# Mutating a minibinder against a sigma-70 family sigma factor

The target is a sigma-70 family RNA polymerase sigma factor from an Acidimicrobiales bacterium.

Target sequence: MTTPDADEDDRLFAELYPALRRFAAVVAADDLDPDDLLQEAVVRTLRRGPLHRLDAPGPYLRTAMAHLAANHDRQRGRERRAHERIAASNDVGAPPAYPSDLDDLALLSSHDRAVLYLADVERLPLAEVARILGTSTTNARARASRARRRLARTLAQGADR

Starting binder: MKNLTKKQKIGVELAMGAIQSDNPAHHKEVREDFEDFLKENPDLSESAKEFIQEIIKKLKENE

Computed backbone of the complex, before any changes:
Amino acid sequence: MTTPDADEDDRLFAELYPALRRFAAVVAADDLDPDDLLQEAVVRTLRRGPLHRLDAPGPYLRTAMAHLAANHDRQRGRERRAHERIAASNDVGAPPAYPSDLDDLALLSSHDRAVLYLADVERLPLAEVARILGTSTTNARARASRARRRLARTLAQGADR
Amino acid sequence: MKNLTKKQKIGVELAMGAIQSDNPAHHKEVREDFEDFLKENPDLSESAKEFIQEIIKKLKENE
Repeated sequence: MTTPDADEDDRLFAELYPALRRFAAVVAADDLDPDDLLQEAVVRTLRRGPLHRLDAPGPYLRTAMAHLAANHDRQRGRERRAHERIAASNDVGAPPAYPSDLDDLALLSSHDRAVLYLADVERLPLAEVARILGTSTTNARARASRARRRLARTLAQGADR
Repeated sequence: MKNLTKKQKIGVELAMGAIQSDNPAHHKEVREDFEDFLKENPDLSESAKEFIQEIIKKLKENE
């Protein structure tokens, strides 16, 4: 038997789920399950209170997912940099012939995917993108432009392969 | 076209989402970013240039 708050939250979440799941799939790295990402965002949000009492639960959950995905990327980045440092120091006097970690440098981060998805696919105004990502409109525009140039680099590398 | 990795397919989907936008000002902003990329990277392979130029062309057509 559920509480009235839980019933209302269940209906609200069912309405939000399709869009939230698409966002999760876009921003999650390959080794992060989009369902786990969305579930963690929901769990963290419910610790603060019912979803239906949020002014904008869809944007709020997107913000939570973006933060969690960025944290995951930072952990991956630290691990890659540590491995690259070890490889570079072991290869003193010669550059690496086949740097296997360059694929990660060409790939879009979770933040890049989030900003591009919200701006270019969902076509939200930059002011709304900025609100979701916790930044200024000016900064969101600059980040979108930088992400698009990284996207172009990734596409160029794919065309060569 | 070469077969794309999963992440490259996601990147193409993001670019094509921008092309499918009904907002002409948005298309221009995206096009300018891709054009700037070409200017910044003159040593790209011919296939890479052609791919990016096709995206730019589609964005121009929708502006």

Every structure and binding outcome here is computed, and none comes from an experiment.

## I55Y

The starting design is the first incumbent, the best so far against which a variant is judged. Its Ile55, in helix 3, only grazes target Leu155. What does a larger, aromatic side chain do here?

Result: The variant comes out behind in the prediction, with no reliable binding pose. Tyrosine may be too bulky for this spot.

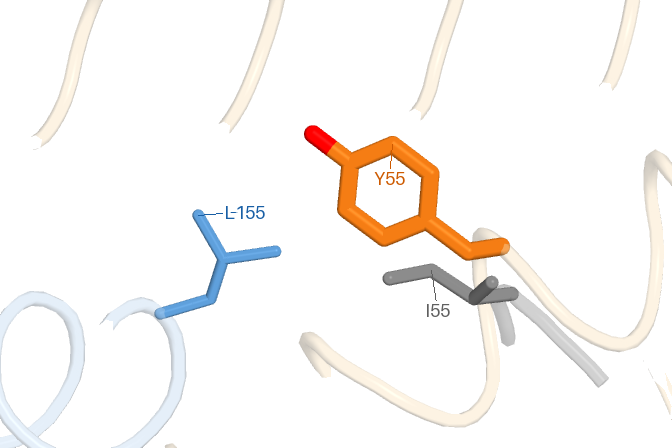
I55Y beside target Leu155, with the old side chain gray, the new one orange and target residues blue. Only one of the repeated predictions is pictured each time, with dashes for its possible hydrogen bonds; the text goes by what most predictions agree on, which may be fewer bonds.

## D33F/A48G

Binder Asp33, in helix 2, hydrogen-bonds to target Ser145 and forms a salt bridge with Arg148. Binder Ala48, in helix 3, rests on target Ala156. How do phenylalanine and glycine compare?

Result: Predicted affinity is far lower, and the model cannot place the binder confidently. Phenylalanine cannot make aspartate's polar bonds, and glycine tends to loosen helices, so either could be responsible.

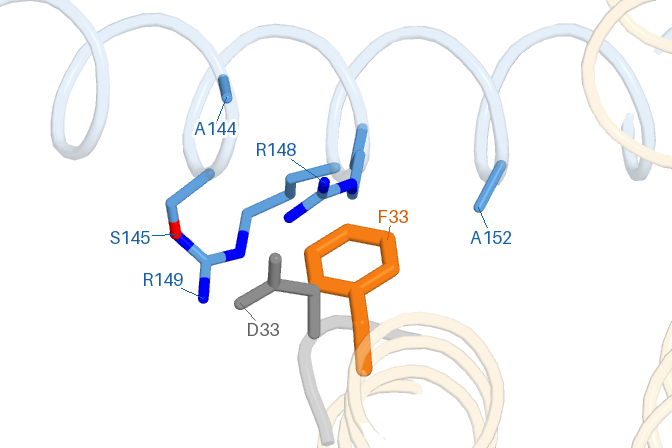
D33F with target Ser145, Arg148 and Arg149.

## A18K/S45Y

Binder Ala18, in helix 1, lies against target Asp120, while the binder's loop residue Ser45 hydrogen-bonds to target Asp160. What happens when both grow?

Result: The modelled interface deteriorates sharply, leaving no dependable pose. Lysine could in principle pair with Asp120, but one or both larger side chains may not fit.

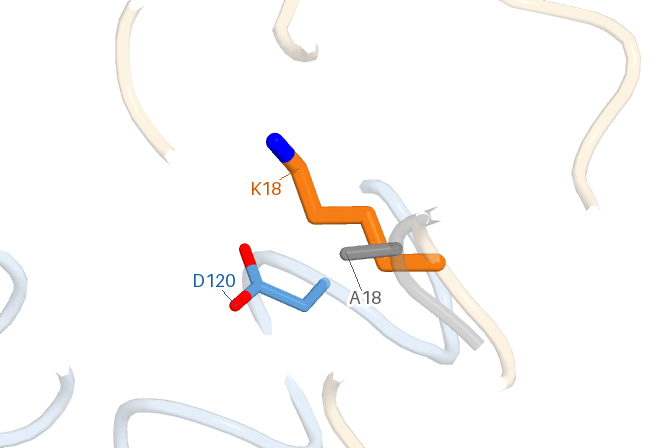
A18K near target Asp120, with the variant laid onto the earlier design's pose.

## K7E

Binder Lys7, in helix 1, touches target Leu107 and forms a salt bridge with Asp30, but also sits near the positive Arg76. What follows from reversing its charge?

Result: The variant comes out ahead in the prediction and becomes the incumbent. Glu7 keeps the Leu107 contact and hydrogen-bonds to the backbone of target Leu108. Binder Gln8, Ile10 and Leu14 gain packing against target Thr154, Arg113 and Leu151, respectively. A better-seated helix 1 and relief from Arg76's repulsion plausibly outweigh the lost salt bridge.

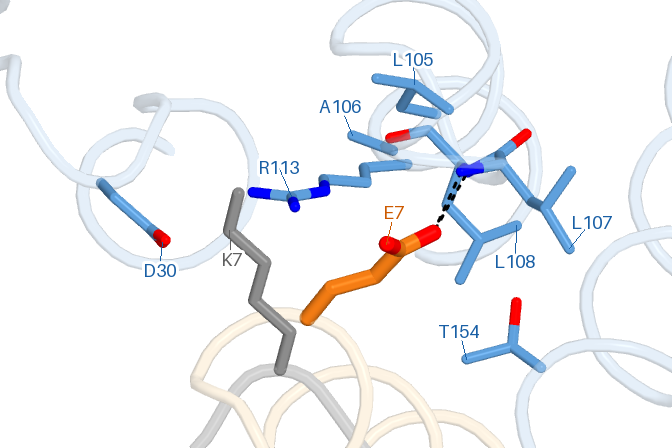
K7E with target Asp30, Leu107, Leu108 and Arg113.

## L4I/E29V

Binder Leu4, in the opening loop, contacts target Gly158, and binder Glu29, in helix 2, pairs with target Arg141. Can two beta-branched hydrophobic residues take their places?

Result: The variant is much less likely to bind, by the model, which finds no convincing pose. Losing the salt bridge is a plausible cause, though L4I could contribute.

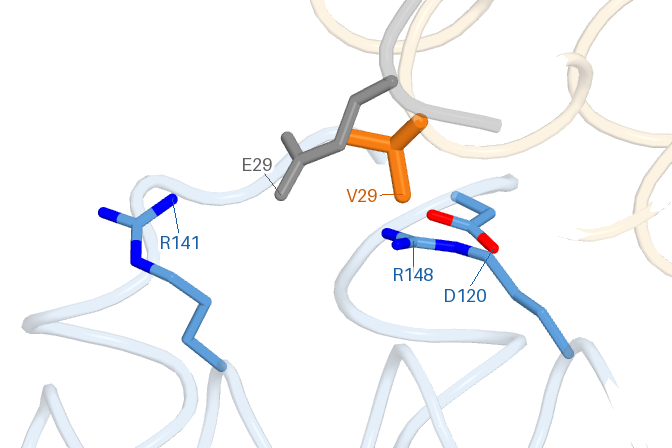
E29V near target Arg141 and Arg148, with the variant laid onto the earlier design's pose.

## D33N/A48K

In the incumbent, binder Asp33 bonds to target Ser145, Arg148 and also Arg149, while binder Ala48 still meets target Ala156. What do a neutral amide and a long, positive side chain bring?

Result: The pair is predicted to impair binding severely, and the pose becomes uncertain. Asparagine cannot form salt bridges, and lysine may crowd Ala156; the two effects cannot be separated.

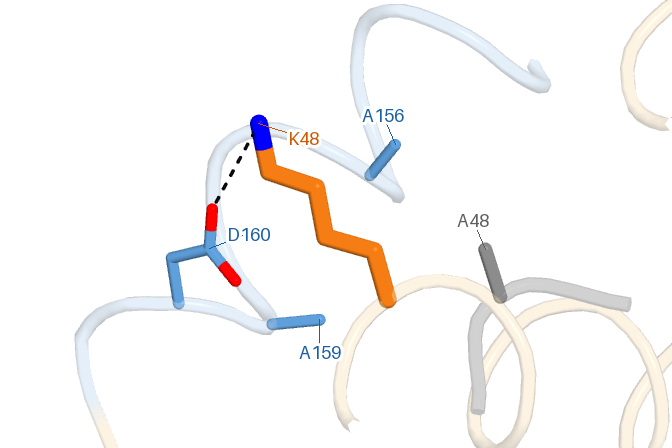
A48K with target Ala156, Ala159 and Asp160.

## E7S

Binder Glu7 touches target Leu107 and bonds to the Leu108 backbone. How does a shorter, uncharged polar residue fare?

Result: Predicted affinity is lower. Ser7 hydrogen-bonds to target Arg113 instead, and binder Leu14 loses contact with target Leu151. In this setting, serine seems too short to hold helix 1 as glutamate does.

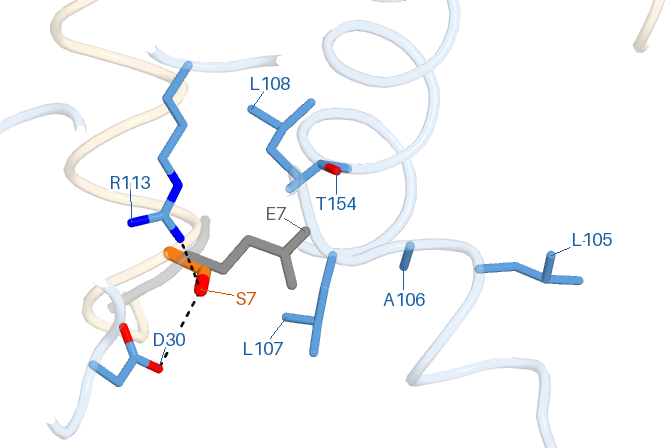
E7S with target Leu107, Leu108 and Arg113.

## F51E/I52V

In binder helix 3, Phe51 packs against target Leu155 and Ala159, and Ile52 against target Ala152. What comes of an acid at one position and a smaller hydrophobe at the other?

Result: The variant falls far behind in the prediction, without a trustworthy pose. Placing a charge on a nonpolar patch is the likelier problem, but valine is not tested alone.

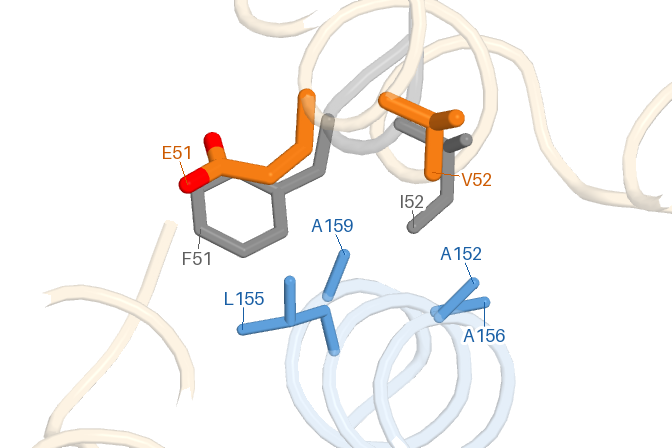
F51E/I52V with target Ala152, Leu155, Ala156 and Ala159.

## D33A

Alanine, which favors helices, replaces binder Asp33, the partner of target Ser145, Arg148 and Arg149. How does the design respond to this mutation alone?

Result: The modelled interface deteriorates badly, and no confident placement remains. Alanine adds no bulk, so the lost polar bonds are the probable cause. Losing Asp33 could by itself account for both earlier double mutants at this position.

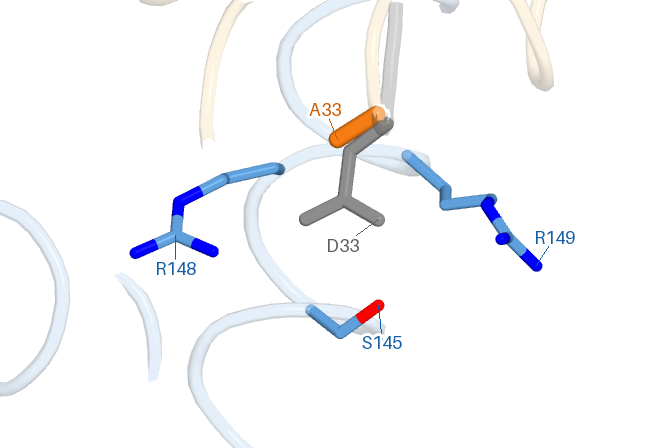
D33A near target Ser145, Arg148 and Arg149, with the variant laid onto the earlier design's pose.

## D36F

One turn along helix 2, binder Asp36 also forms a salt bridge with target Arg149. What does phenylalanine do here?

Result: Predicted affinity is about the same, and the incumbent stays. Phe36 packs against Arg149, while binder Glu40 loses its own salt bridge to that residue. An aromatic ring lying against arginine may make up for the lost charge pairs.

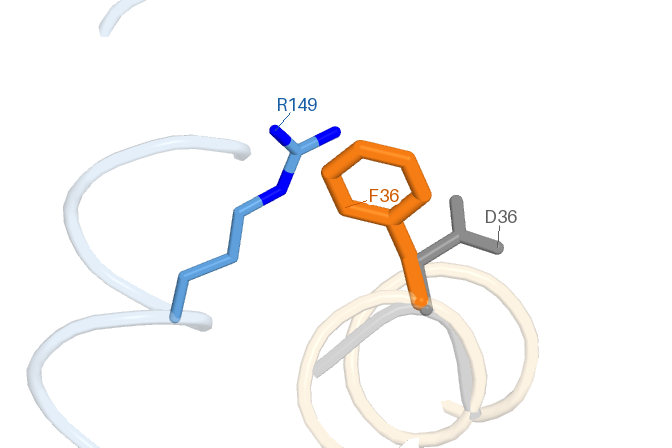
D36F beside target Arg149.

## D33K

Lysine keeps a charge at binder position 33 but reverses its sign. What happens among aspartate's partners, target Ser145, Arg148 and Arg149?

Result: By the model, binding is far less likely, with no settled pose. The arginines probably repel lysine, and the four substitutions tried here together suggest a need for negative charge.

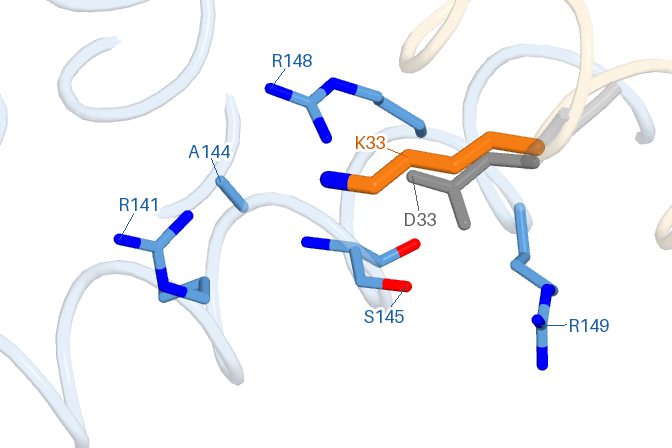
D33K near target Ser145, Arg148 and Arg149, with the variant laid onto the earlier design's pose.

## G17V

Binder Gly17, in helix 1, makes only glancing contact with target Asp120 and Val121. What does adding a branched side chain do?

Result: The mutation is predicted to impair binding greatly, and the model loses confidence in the pose. Glycine's light contact may reflect a close approach with no room for valine.

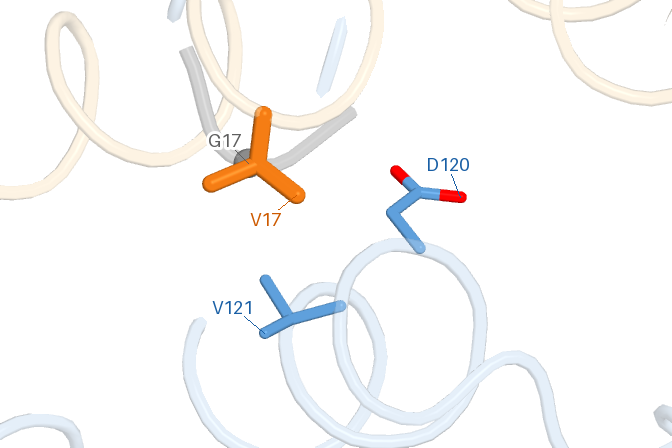
G17V with target Asp120 and Val121.

## L44A

Binder Leu44, in the loop before helix 3, just brushes target Ala156. What is the effect of trimming it?

Result: The variant comes out behind in the prediction. Ala44 has no consistent target contact. So small a loss hardly explains the outcome; leucine may also support the binder's own fold.

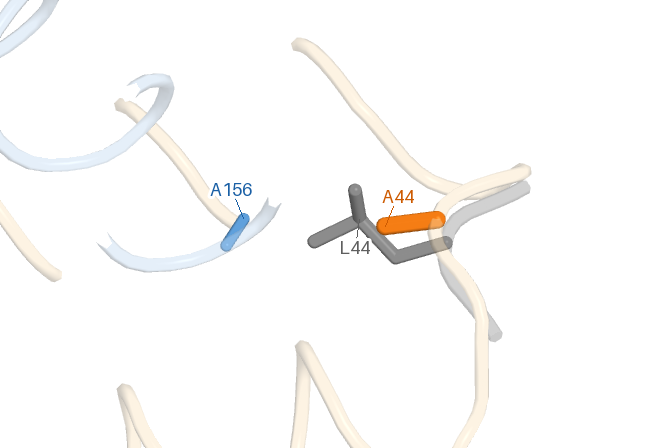
L44A near target Ala156.

## L14M

Binder Leu14, in helix 1, nestles against target Leu116, Tyr117 and Leu151. How does the more flexible methionine compare?

Result: Predicted affinity drops. Met14 keeps both leucines but loses Tyr117. Binder Lys6 gains a bond to the backbone of target Ala28, and binder Gly17 and His26 reach target Arg123. However, binder Asp22 loses its salt bridge to Arg123, and binder Met1 and Leu4 leave the target. Leucine's branched shape probably seats this helix better.

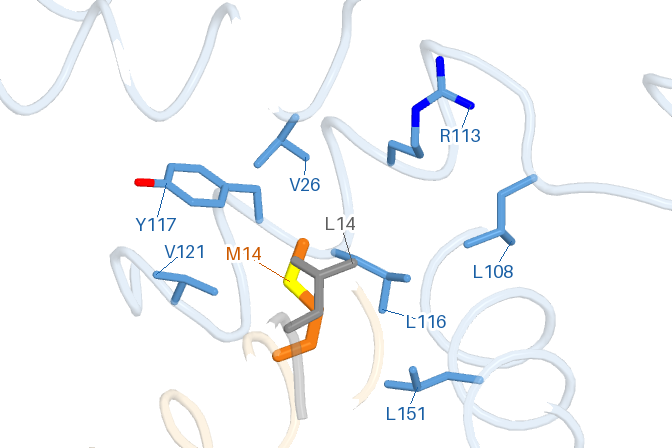
L14M with target Leu116, Tyr117 and Leu151.

## V12L

Binder Val12, also in helix 1, contacts target Leu155. Does one more carbon matter?

Result: The prediction is essentially level, so valine stays. Leu12 meets the same Leu155, suggesting that either aliphatic side chain serves.

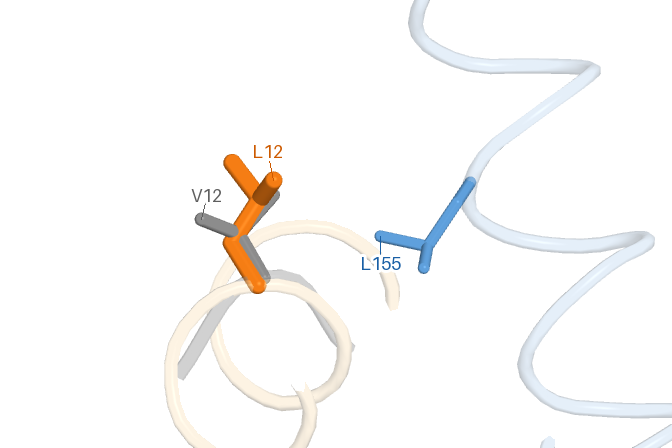
V12L beside target Leu155.

## I52P

Binder Ile52 packs against target Ala152 from within helix 3. What does proline's rigid ring do there?

Result: The modelled interface deteriorates. Pro52 touches target Leu155 and Ala156 instead, while binder Met1, Leu4 and Val12 lose contacts. Proline cannot donate a backbone hydrogen bond and may distort the helix, shifting the packing around it.

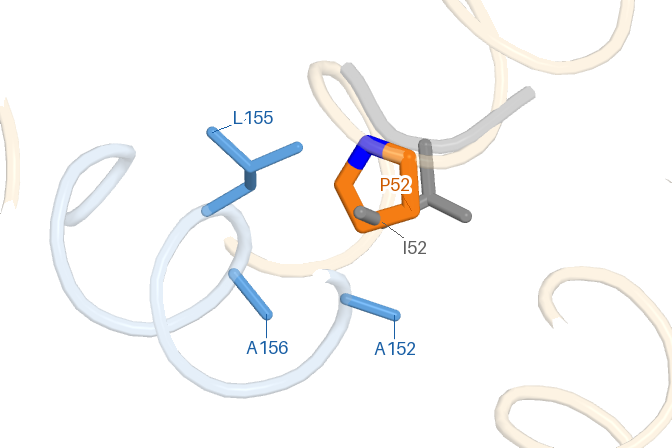
I52P with target Ala152, Leu155 and Ala156.

## E7L

Binder Glu7 lies against target Leu107 and bonds to the backbone of Leu108. How does a leucine fare beside these leucines?

Result: Predicted affinity falls steeply, with no credible pose. Lysine, glutamate and serine all make polar bonds from this position, so a purely nonpolar side chain probably leaves those partners unsatisfied.

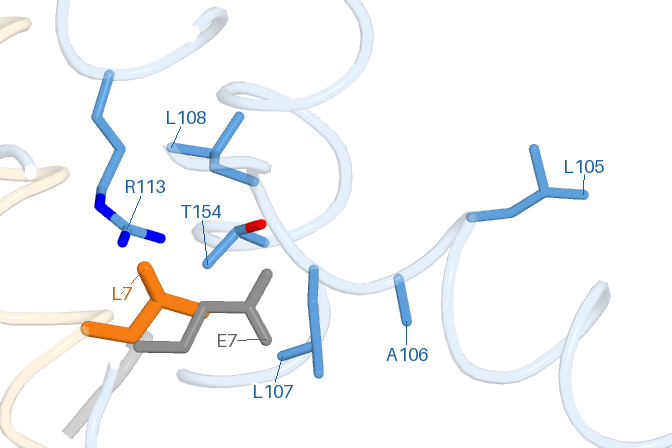
E7L with target Leu107, Leu108 and Arg113.

## G11P

Binder Gly11, in helix 1, only skims target Leu108, Leu151 and Leu155. What does proline do in this helix?

Result: The mutation is predicted to improve binding and joins Glu7 in the new incumbent. Pro11 packs against target Leu108, Thr154 and Leu155. Binder Lys6 gains bonds to the backbones of target Ala25 and Ala28, although binder Met1, Leu4 and Glu7 lose some packing. The ring seems to fill a largely hydrophobic gap, repaying any strain on the helix.

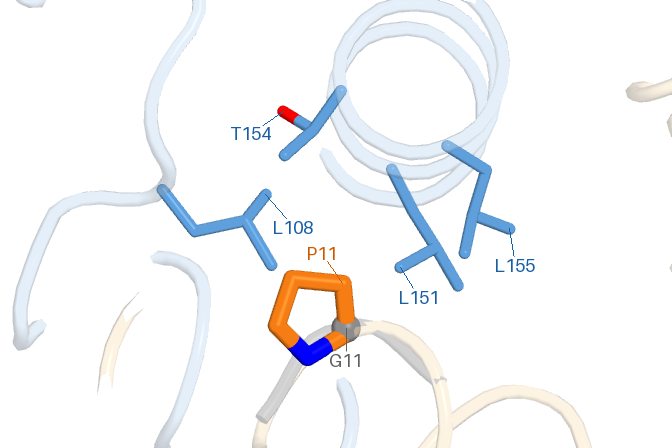
G11P with target Leu108, Leu151, Thr154 and Leu155.

## E7S/H26R

With Pro11 present, binder Glu7 makes a backbone hydrogen bond to target Asp30, but their negative side chains lie close together. The binder's loop residue His26 touches and hydrogen-bonds to target Asp120. What do serine and arginine do together?

Result: The variant comes out far ahead in the prediction and becomes the incumbent. Ser7 keeps the backbone bond and hydrogen-bonds to target Asp30 and Arg113. Arg26 bonds to the backbones of target Ala119 and Leu124 and packs on Leu126, despite lying near the positive Arg148. Binder Ala18 and Ser21 gain bonds to target Arg123 and Val121, respectively, while binder Lys6 loses its bond to target Ala25.

Serine, unfavorable earlier, may now relieve repulsion from Asp30, while arginine may anchor the loop. Neither is tested alone alongside Pro11, so the credit cannot be divided.

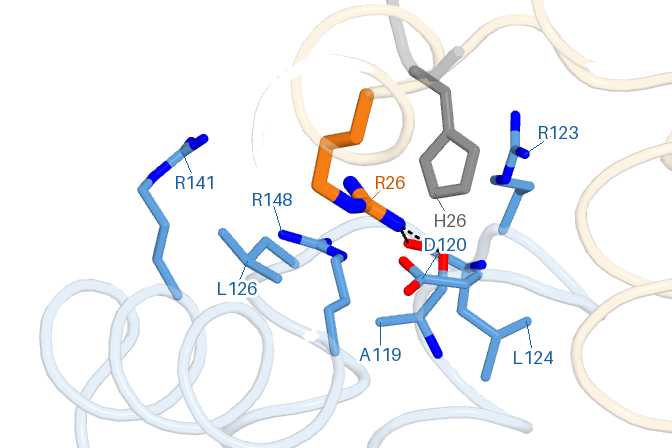
H26R with target Ala119, Asp120, Leu124, Leu126 and Arg148.

## What this target wants

The best design overall carries K7S/G11P/H26R and is far ahead of the start in the prediction, with a confidently modelled interface.

Final binder: MKNLTKSQKIPVELAMGAIQSDNPARHKEVREDFEDFLKENPDLSESAKEFIQEIIKKLKENE

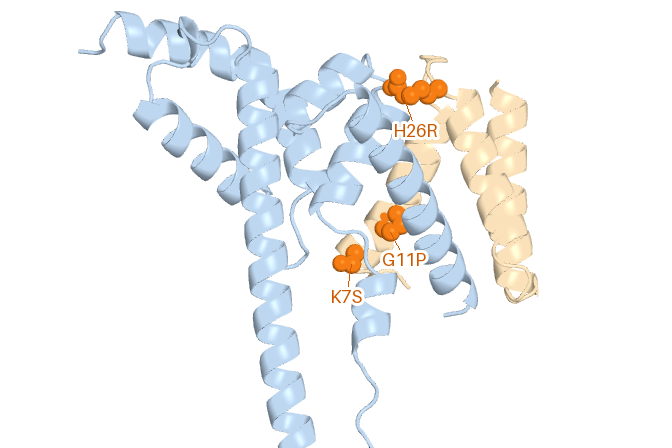
The final complex, with the target pale blue, the binder pale orange and side chains that differ from the start as orange spheres.

The predictions favor an acidic face on binder helix 2. Asp33, against target Ser145, Arg148 and Arg149, has the clearest support. Binder Glu29 and Glu40 add salt bridges, while position 36 accepts either aspartate or phenylalanine.

They also favor close nonpolar packing. Binder Pro11 fits against target Leu108, Thr154 and Leu155, and binder Leu14 against target Leu116 and Tyr117. Binder Phe34, Phe37, Ala48, Phe51 and Ile52 cover the target helix from Leu151 to Ala159, though only Ile52 among them is mutated alone.

At the edges, the predictions favor hydrogen bonding: a polar residue at binder position 7, with serine preferred in combination with Pro11 and Arg26, and Arg26 itself reaching the target backbone. Binder Ser45 and Ser47 bond to target Asp160.

In the binder, the predictions argue against removing the acid at 33, adding bulk at 17 or 55, trimming Leu44, and placing leucine at 7, methionine at 14 or proline at 52.